The target is the S4 RNA-binding domain of tyrosine–tRNA ligase from onion yellows phytoplasma. The binding site spans several strands, their neighbouring loops and a short helix.

Target sequence: ILLVDALVQTKLATSKSEAREFIKDNTIKLFNQKIKSLDFAITKKNTLFDKYVLLKKGKKNNALIVF

The starting binder is an antibody Fv: VH: QVQLVQSGAEVKKPGSSVKVSCKASGGTINDFAISWVRQAPGQGLEWMGWIFHAFGDTNYAQKFQGRVIITADESSNTAYMELNSLKSEDTAVYYCAKVISYLEDDDDLENANAFDIWGQGTMVTVSS VL: DIVLTQTPLSLPVSLGDQASISCRSSQSLLDSTGRTFLHWYLQKPGQSPKLLIYKVSNRYSGVPDRFSGSGSGTDFTLKISRVEAEDLGVYFCSQTLPYYPFTFGAGTKLELK

Binder residues are marked HC (heavy chain) or LC (light chain), and unmarked residues belong to the target. Numbering runs sequentially along each chain rather than following an antibody scheme. Every structure and outcome here is a computed view of the interface, with nothing measured in a lab.

The first design combines HC N30→I, HC F55→E and HC E104→L. HC F55 rests against Y52, L64 and V66, while HC N30 grazes L54 and HC E104 grazes Q33. Should the binder carry these changes, its affinity is predicted to fall. The glutamate loses V66, the isoleucine makes only glancing contact, and the leucine makes none that lasts. A charge on a hydrophobic patch is a plausible cost. The start remains the working design.

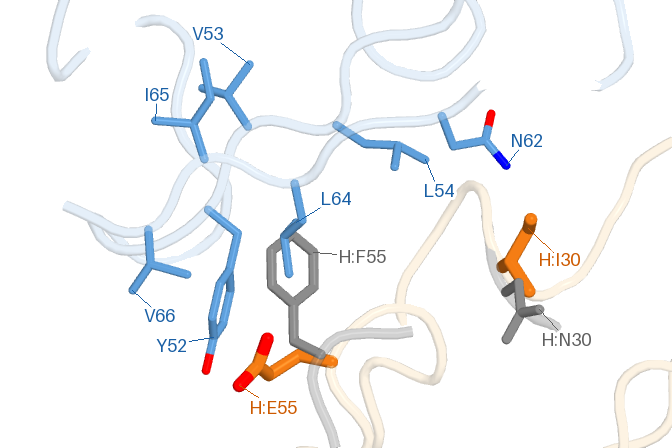
HC F55→E and HC N30→I near Y52, L54, L64 and V66, with old side chains gray, new ones orange and target residues blue. These views use one predicted model apiece and draw its polar contacts as dashes; a bond that most other predictions lack is treated as absent in the text.

Next come HC S101→T, HC Y102→F and HC N111→T. The serine touches F31, the tyrosine lies against L30, F31, Q33 and N46, and the asparagine hydrogen-bonds to the K45 and T47 backbone. I'd call this set a predicted gain for binding. HC T101 adds L48, and both it and the HC F102 backbone hydrogen-bond to N32, although HC F102 gives up Q33 and a bond to N46. HC T111 keeps the backbone bonds and adds contact with N46. Threonine offers a hydroxyl and a methyl together, which may suit this partly polar surface, but no change is isolated. This becomes the working design.

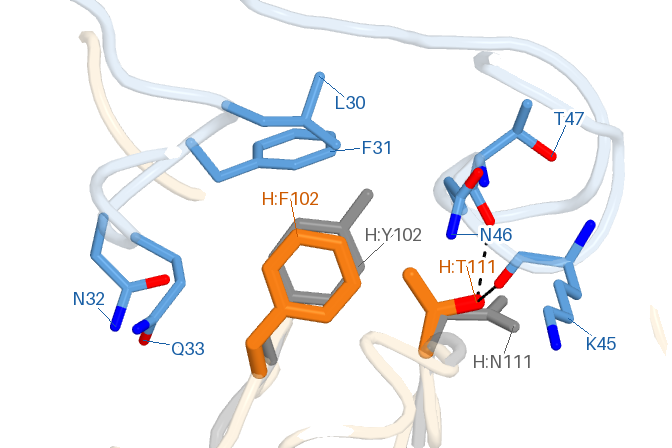
HC Y102→F and HC N111→T beside L30, F31, N32 and K45 to T47.

HC A33→F, HC W50→Y and LC F102→N all replace residues that touch F49, with the tryptophan also reaching Y52. The sequence containing them is predicted to bind far more loosely. The new rings meet Y52 but not F49, which the asparagine only brushes. Stripping hydrophobic cover from F49 is the likely problem.

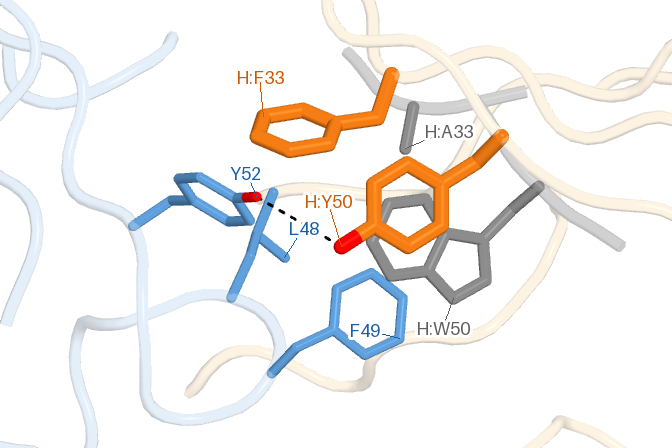
HC A33→F and HC W50→Y with L48, F49 and Y52.

HC V99→W and HC L109→W enlarge a valine that touches F49 and a leucine that sits against Q33 and F40. Against the working design, modelled binding is much weaker. Both tryptophans keep the old contacts, and they add L48 and I35 respectively. The contacts do not explain the loss, though crowding is possible.

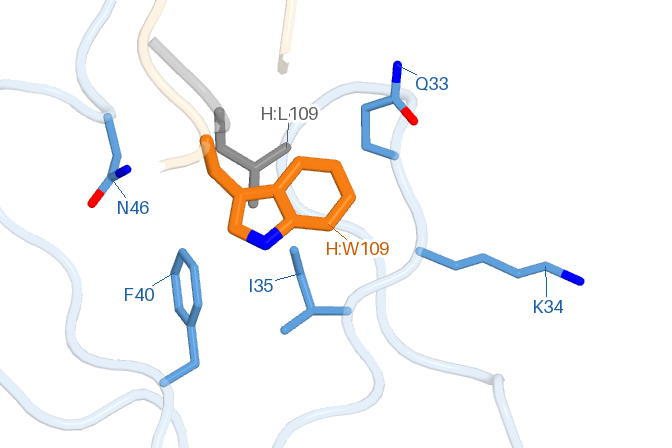
HC L109→W among Q33, I35, F40 and N46.

Now take HC A33→Y, HC D57→I and HC T101→P. The alanine touches F49, the aspartate hydrogen-bonds to Y52, and the threonine meets F31, L48 and N32. At a glance, the prediction is that this badly hurts binding. No reliable bound arrangement emerges, so new contacts cannot be read. Bulk near F49 and the loss of hydrogen-bonding side chains are both suspects.

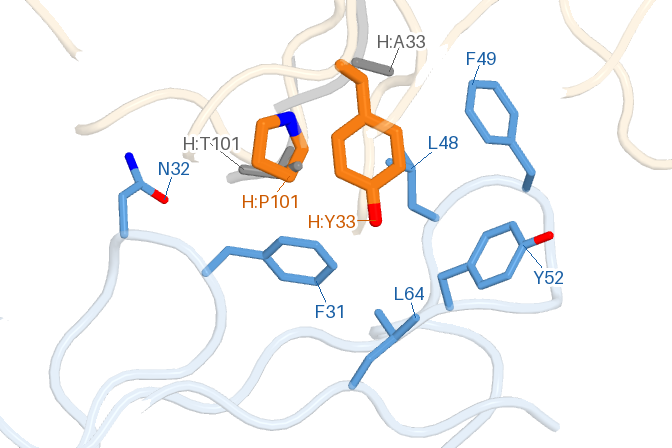
HC T101→P and HC A33→Y near F31, N32, F49 and Y52.

HC W50→V shrinks the side chain spanning F49 and Y52, while LC D31→K reverses a charge lying close to the like-charged D50. Predicted binding after these changes is far weaker. The lysine forms a salt bridge with D50, but the valine loses hold of the target, and LC Y99 leaves D50. The new ion pair apparently cannot pay for the missing ring.

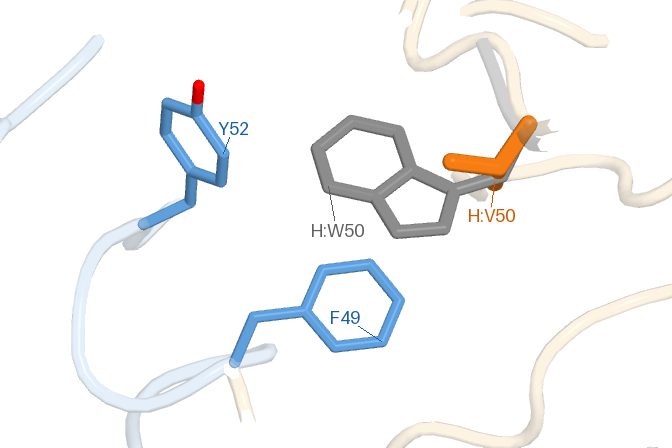
HC W50→V beside F49 and Y52.

The next pair is HC D57→R, at the hydrogen bond to Y52, and HC F102→L, against L30, F31 and N46. Should the binder carry both, its affinity is expected to fall sharply. The arginine touches Y52 without bonding, the leucine keeps only L30 and F31, and HC A33 loses F49. Placing a positive charge near K51 may also be unfavorable.

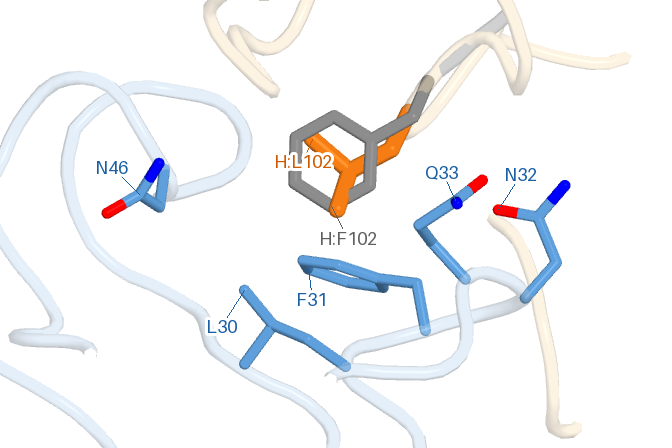
HC F102→L with L30, F31, N32 and N46.

HC W50→T and HC F102→V reduce the rings that meet F49 and Y52, and L30, F31 and N46, respectively. I'd call this a heavy predicted loss. The threonine retains only F49, the valine touches only Q33, and both HC A33 and LC P98 come away from F49. The enclosure around F49 seems to loosen without the tryptophan.

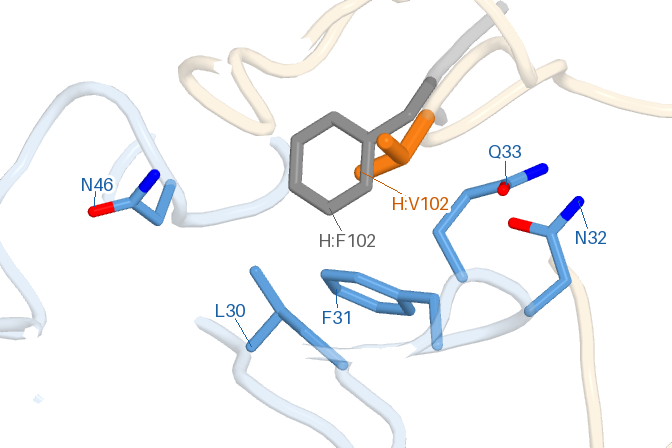
HC F102→V with L30, F31, Q33 and N46.

HC W50→F and HC D57→W alter two partners of Y52, the first of which also covers F49. The sequence containing them is modelled as binding much more loosely. The phenylalanine keeps only F49, and the new tryptophan touches L48 and Y52 without the hydrogen bond. HC F52 and HC F55 both lose Y52, suggesting that the relocated bulk disturbs neighbouring rings.

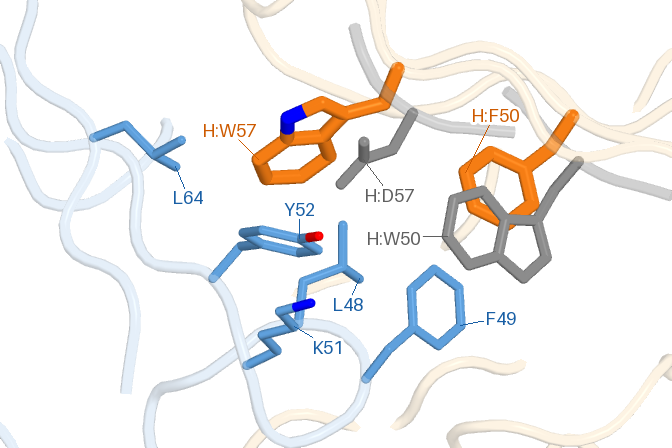
HC D57→W and HC W50→F around L48, F49, K51 and Y52.

HC L109→R replaces the leucine against Q33 and F40, and LC F102→P removes a ring from F49. Compared with the working design, predicted binding is far weaker. The arginine merely skims K45 and N46, the proline has no lasting contact, and LC P98 also loses F49. Two hydrophobic patches lose cover, and either could be responsible.

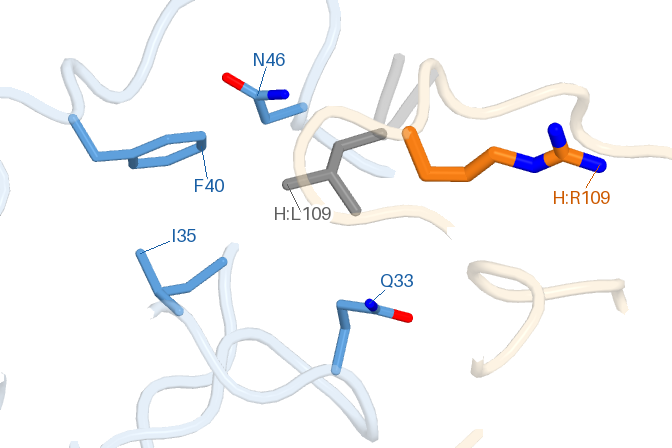
HC L109→R near Q33, F40 and N46.

HC F102→L returns, again replacing the ring against L30, F31 and N46, now with LC S32→Q at a faint contact with K44. On a quick look, the prediction is roughly neutral for binding. The leucine touches L30, F31 and Q33, and the glutamine stays peripheral. The ring thus appears dispensable, which points to HC D57→R as the main cost in the earlier pairing. Neither change is kept.

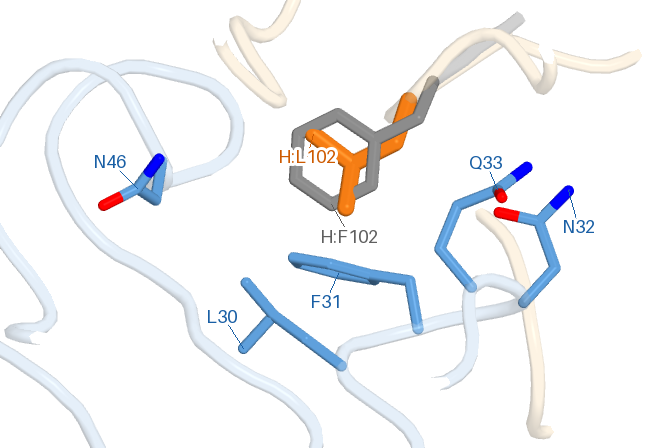
HC F102→L beside L30, F31, Q33 and N46.

HC F102→Q makes that same position polar, alongside HC A112→S, where the alanine has no persistent target contact. Predicted binding after these changes is stronger. Neither new residue holds the target steadily. Instead, HC F52 shifts from F31 to F49, HC V99 gains L48, and HC T101 pairs backbone to backbone with N32 while releasing L48. HC W50 loses Y52. The benefit may come from the loop settling differently, and cannot be assigned to either change alone. Both join the working design.

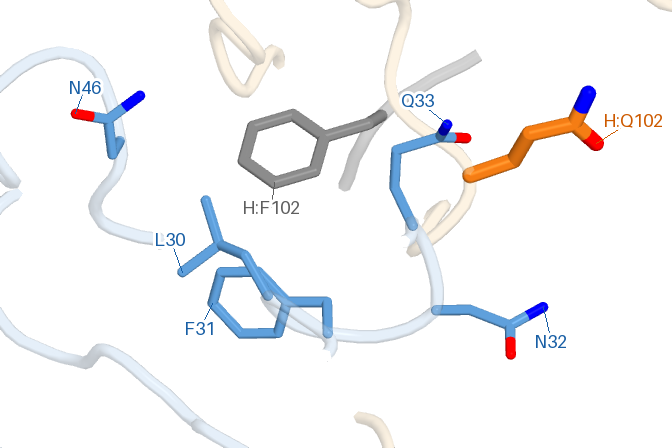
HC F102→Q near L30, F31, N32 and N46.

HC F55→K and LC Y99→R put positive charges in place of the ring on Y52, L64 and V66 and the ring against D50. Should the binder carry them, its affinity is predicted to drop. The lysine loses V66, as glutamate did, and the arginine finds no stable partner despite the acidic D50. Charge seems a poor substitute for these rings.

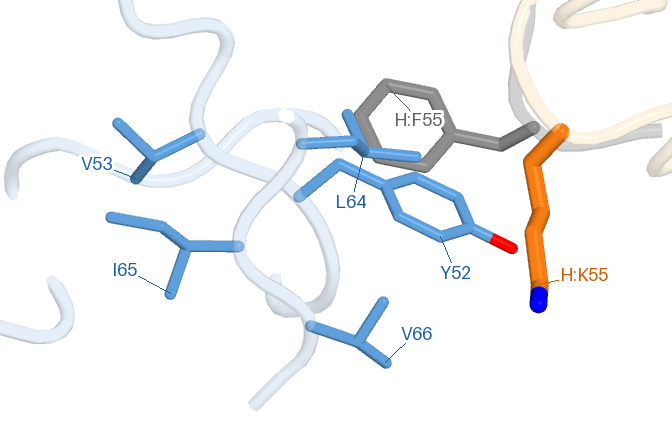
HC F55→K with Y52, L64 and V66.

Consider HC F55→Y, HC L109→S and HC N113→G. The phenylalanine covers Y52, L64 and V66, the leucine now meets L30, Q33 and F40, and the asparagine touches F49 and bonds to its backbone. I'd call this a large predicted setback. The tyrosine keeps its patch and adds backbone bonds to V53 and I65. However, the serine loses L30 and Q33, and the glycine scarcely reaches F49, so the two smaller residues are the likelier causes.

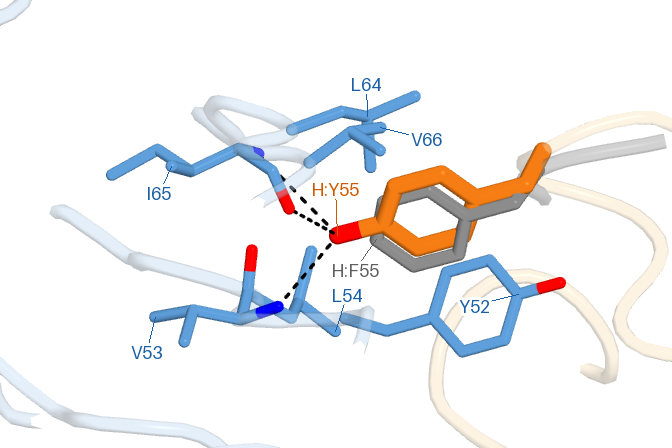
HC F55→Y with Y52, V53, L64, I65 and V66.

HC D57→W removes a salt bridge to K51 and the hydrogen bond to Y52, while HC L103→E replaces a leucine against L30 and Q33. The sequence containing both is predicted to bind far more loosely. Its placement on the target is too uncertain to interpret, but the result fits the earlier replacements of the aspartate.

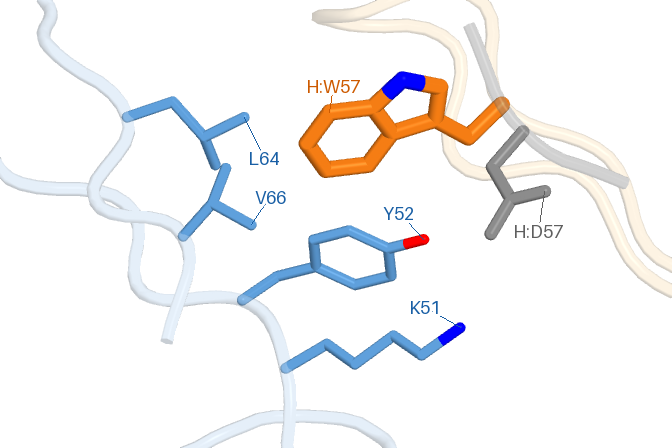
HC D57→W near K51 and Y52.

HC F55→P, HC L109→D and LC Y99→N alter the contacts with Y52, L64 and V66, with L30, Q33 and F40, and with D50, respectively. Against the working design, computed binding is weaker. The proline loses V66 and the asparagine hardly reaches D50. The aspartate gives up L30 and Q33 but gains a salt bridge to K45 and a hydrogen bond to N46, which may partly compensate.

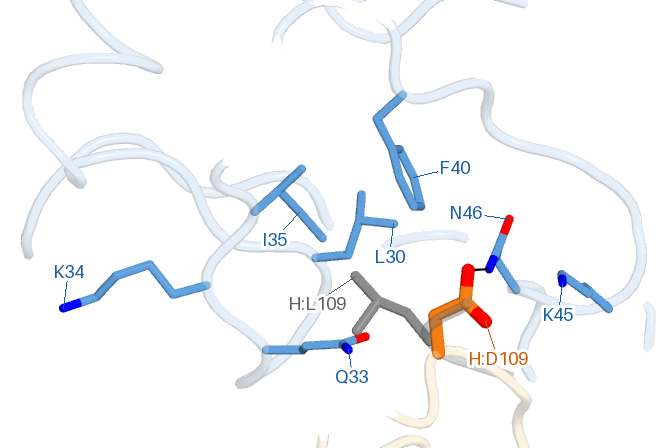
HC L109→D among L30, Q33, F40, K45 and N46.

The best design overall carries HC S101→T, HC Y102→Q, HC N111→T and HC A112→S. It is predicted to bind far better than the start, with a confidently modelled interface.

Final sequence: VH: QVQLVQSGAEVKKPGSSVKVSCKASGGTINDFAISWVRQAPGQGLEWMGWIFHAFGDTNYAQKFQGRVIITADESSNTAYMELNSLKSEDTAVYYCAKVITQLEDDDDLETSNAFDIWGQGTMVTVSS VL: DIVLTQTPLSLPVSLGDQASISCRSSQSLLDSTGRTFLHWYLQKPGQSPKLLIYKVSNRYSGVPDRFSGSGSGTDFTLKISRVEAEDLGVYFCSQTLPYYPFTFGAGTKLELK

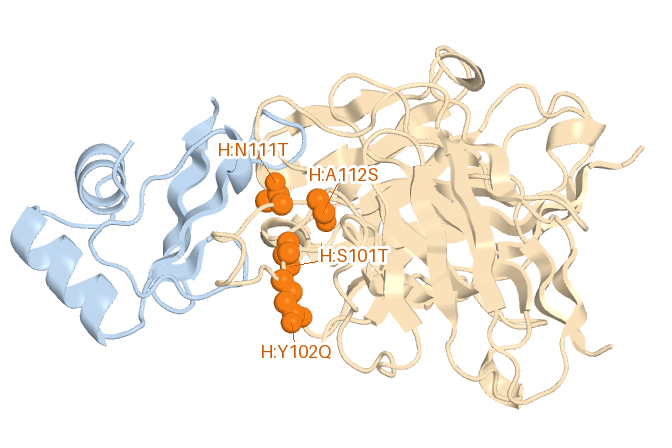
The final complex, with the target pale blue, the binder pale orange and side chains that differ from the start as orange spheres.

The predictions favor a close enclosure of F49, built from tryptophan at HC 50, phenylalanines at HC 52 and LC 102, compact residues at HC 33 and HC 99, and asparagine at HC 113. They favor an aromatic ring at HC 55 over Y52, L64 and V66, aspartate at HC 57 for K51 and Y52, and tyrosine at LC 99 against D50. Along the long heavy-chain loop, they favor threonines at HC 101 and HC 111 bonding to N32 and the K45 and T47 backbone, with leucines at HC 103 and HC 109 against L30 and Q33, the latter also reaching F40. HC 102 can be polar and need not touch the target.

Because changes always came in groups, these preferences are inferences. They argue against adding bulk around F49, putting charges on hydrophobic patches, and trading a well-seated side chain for a new salt bridge.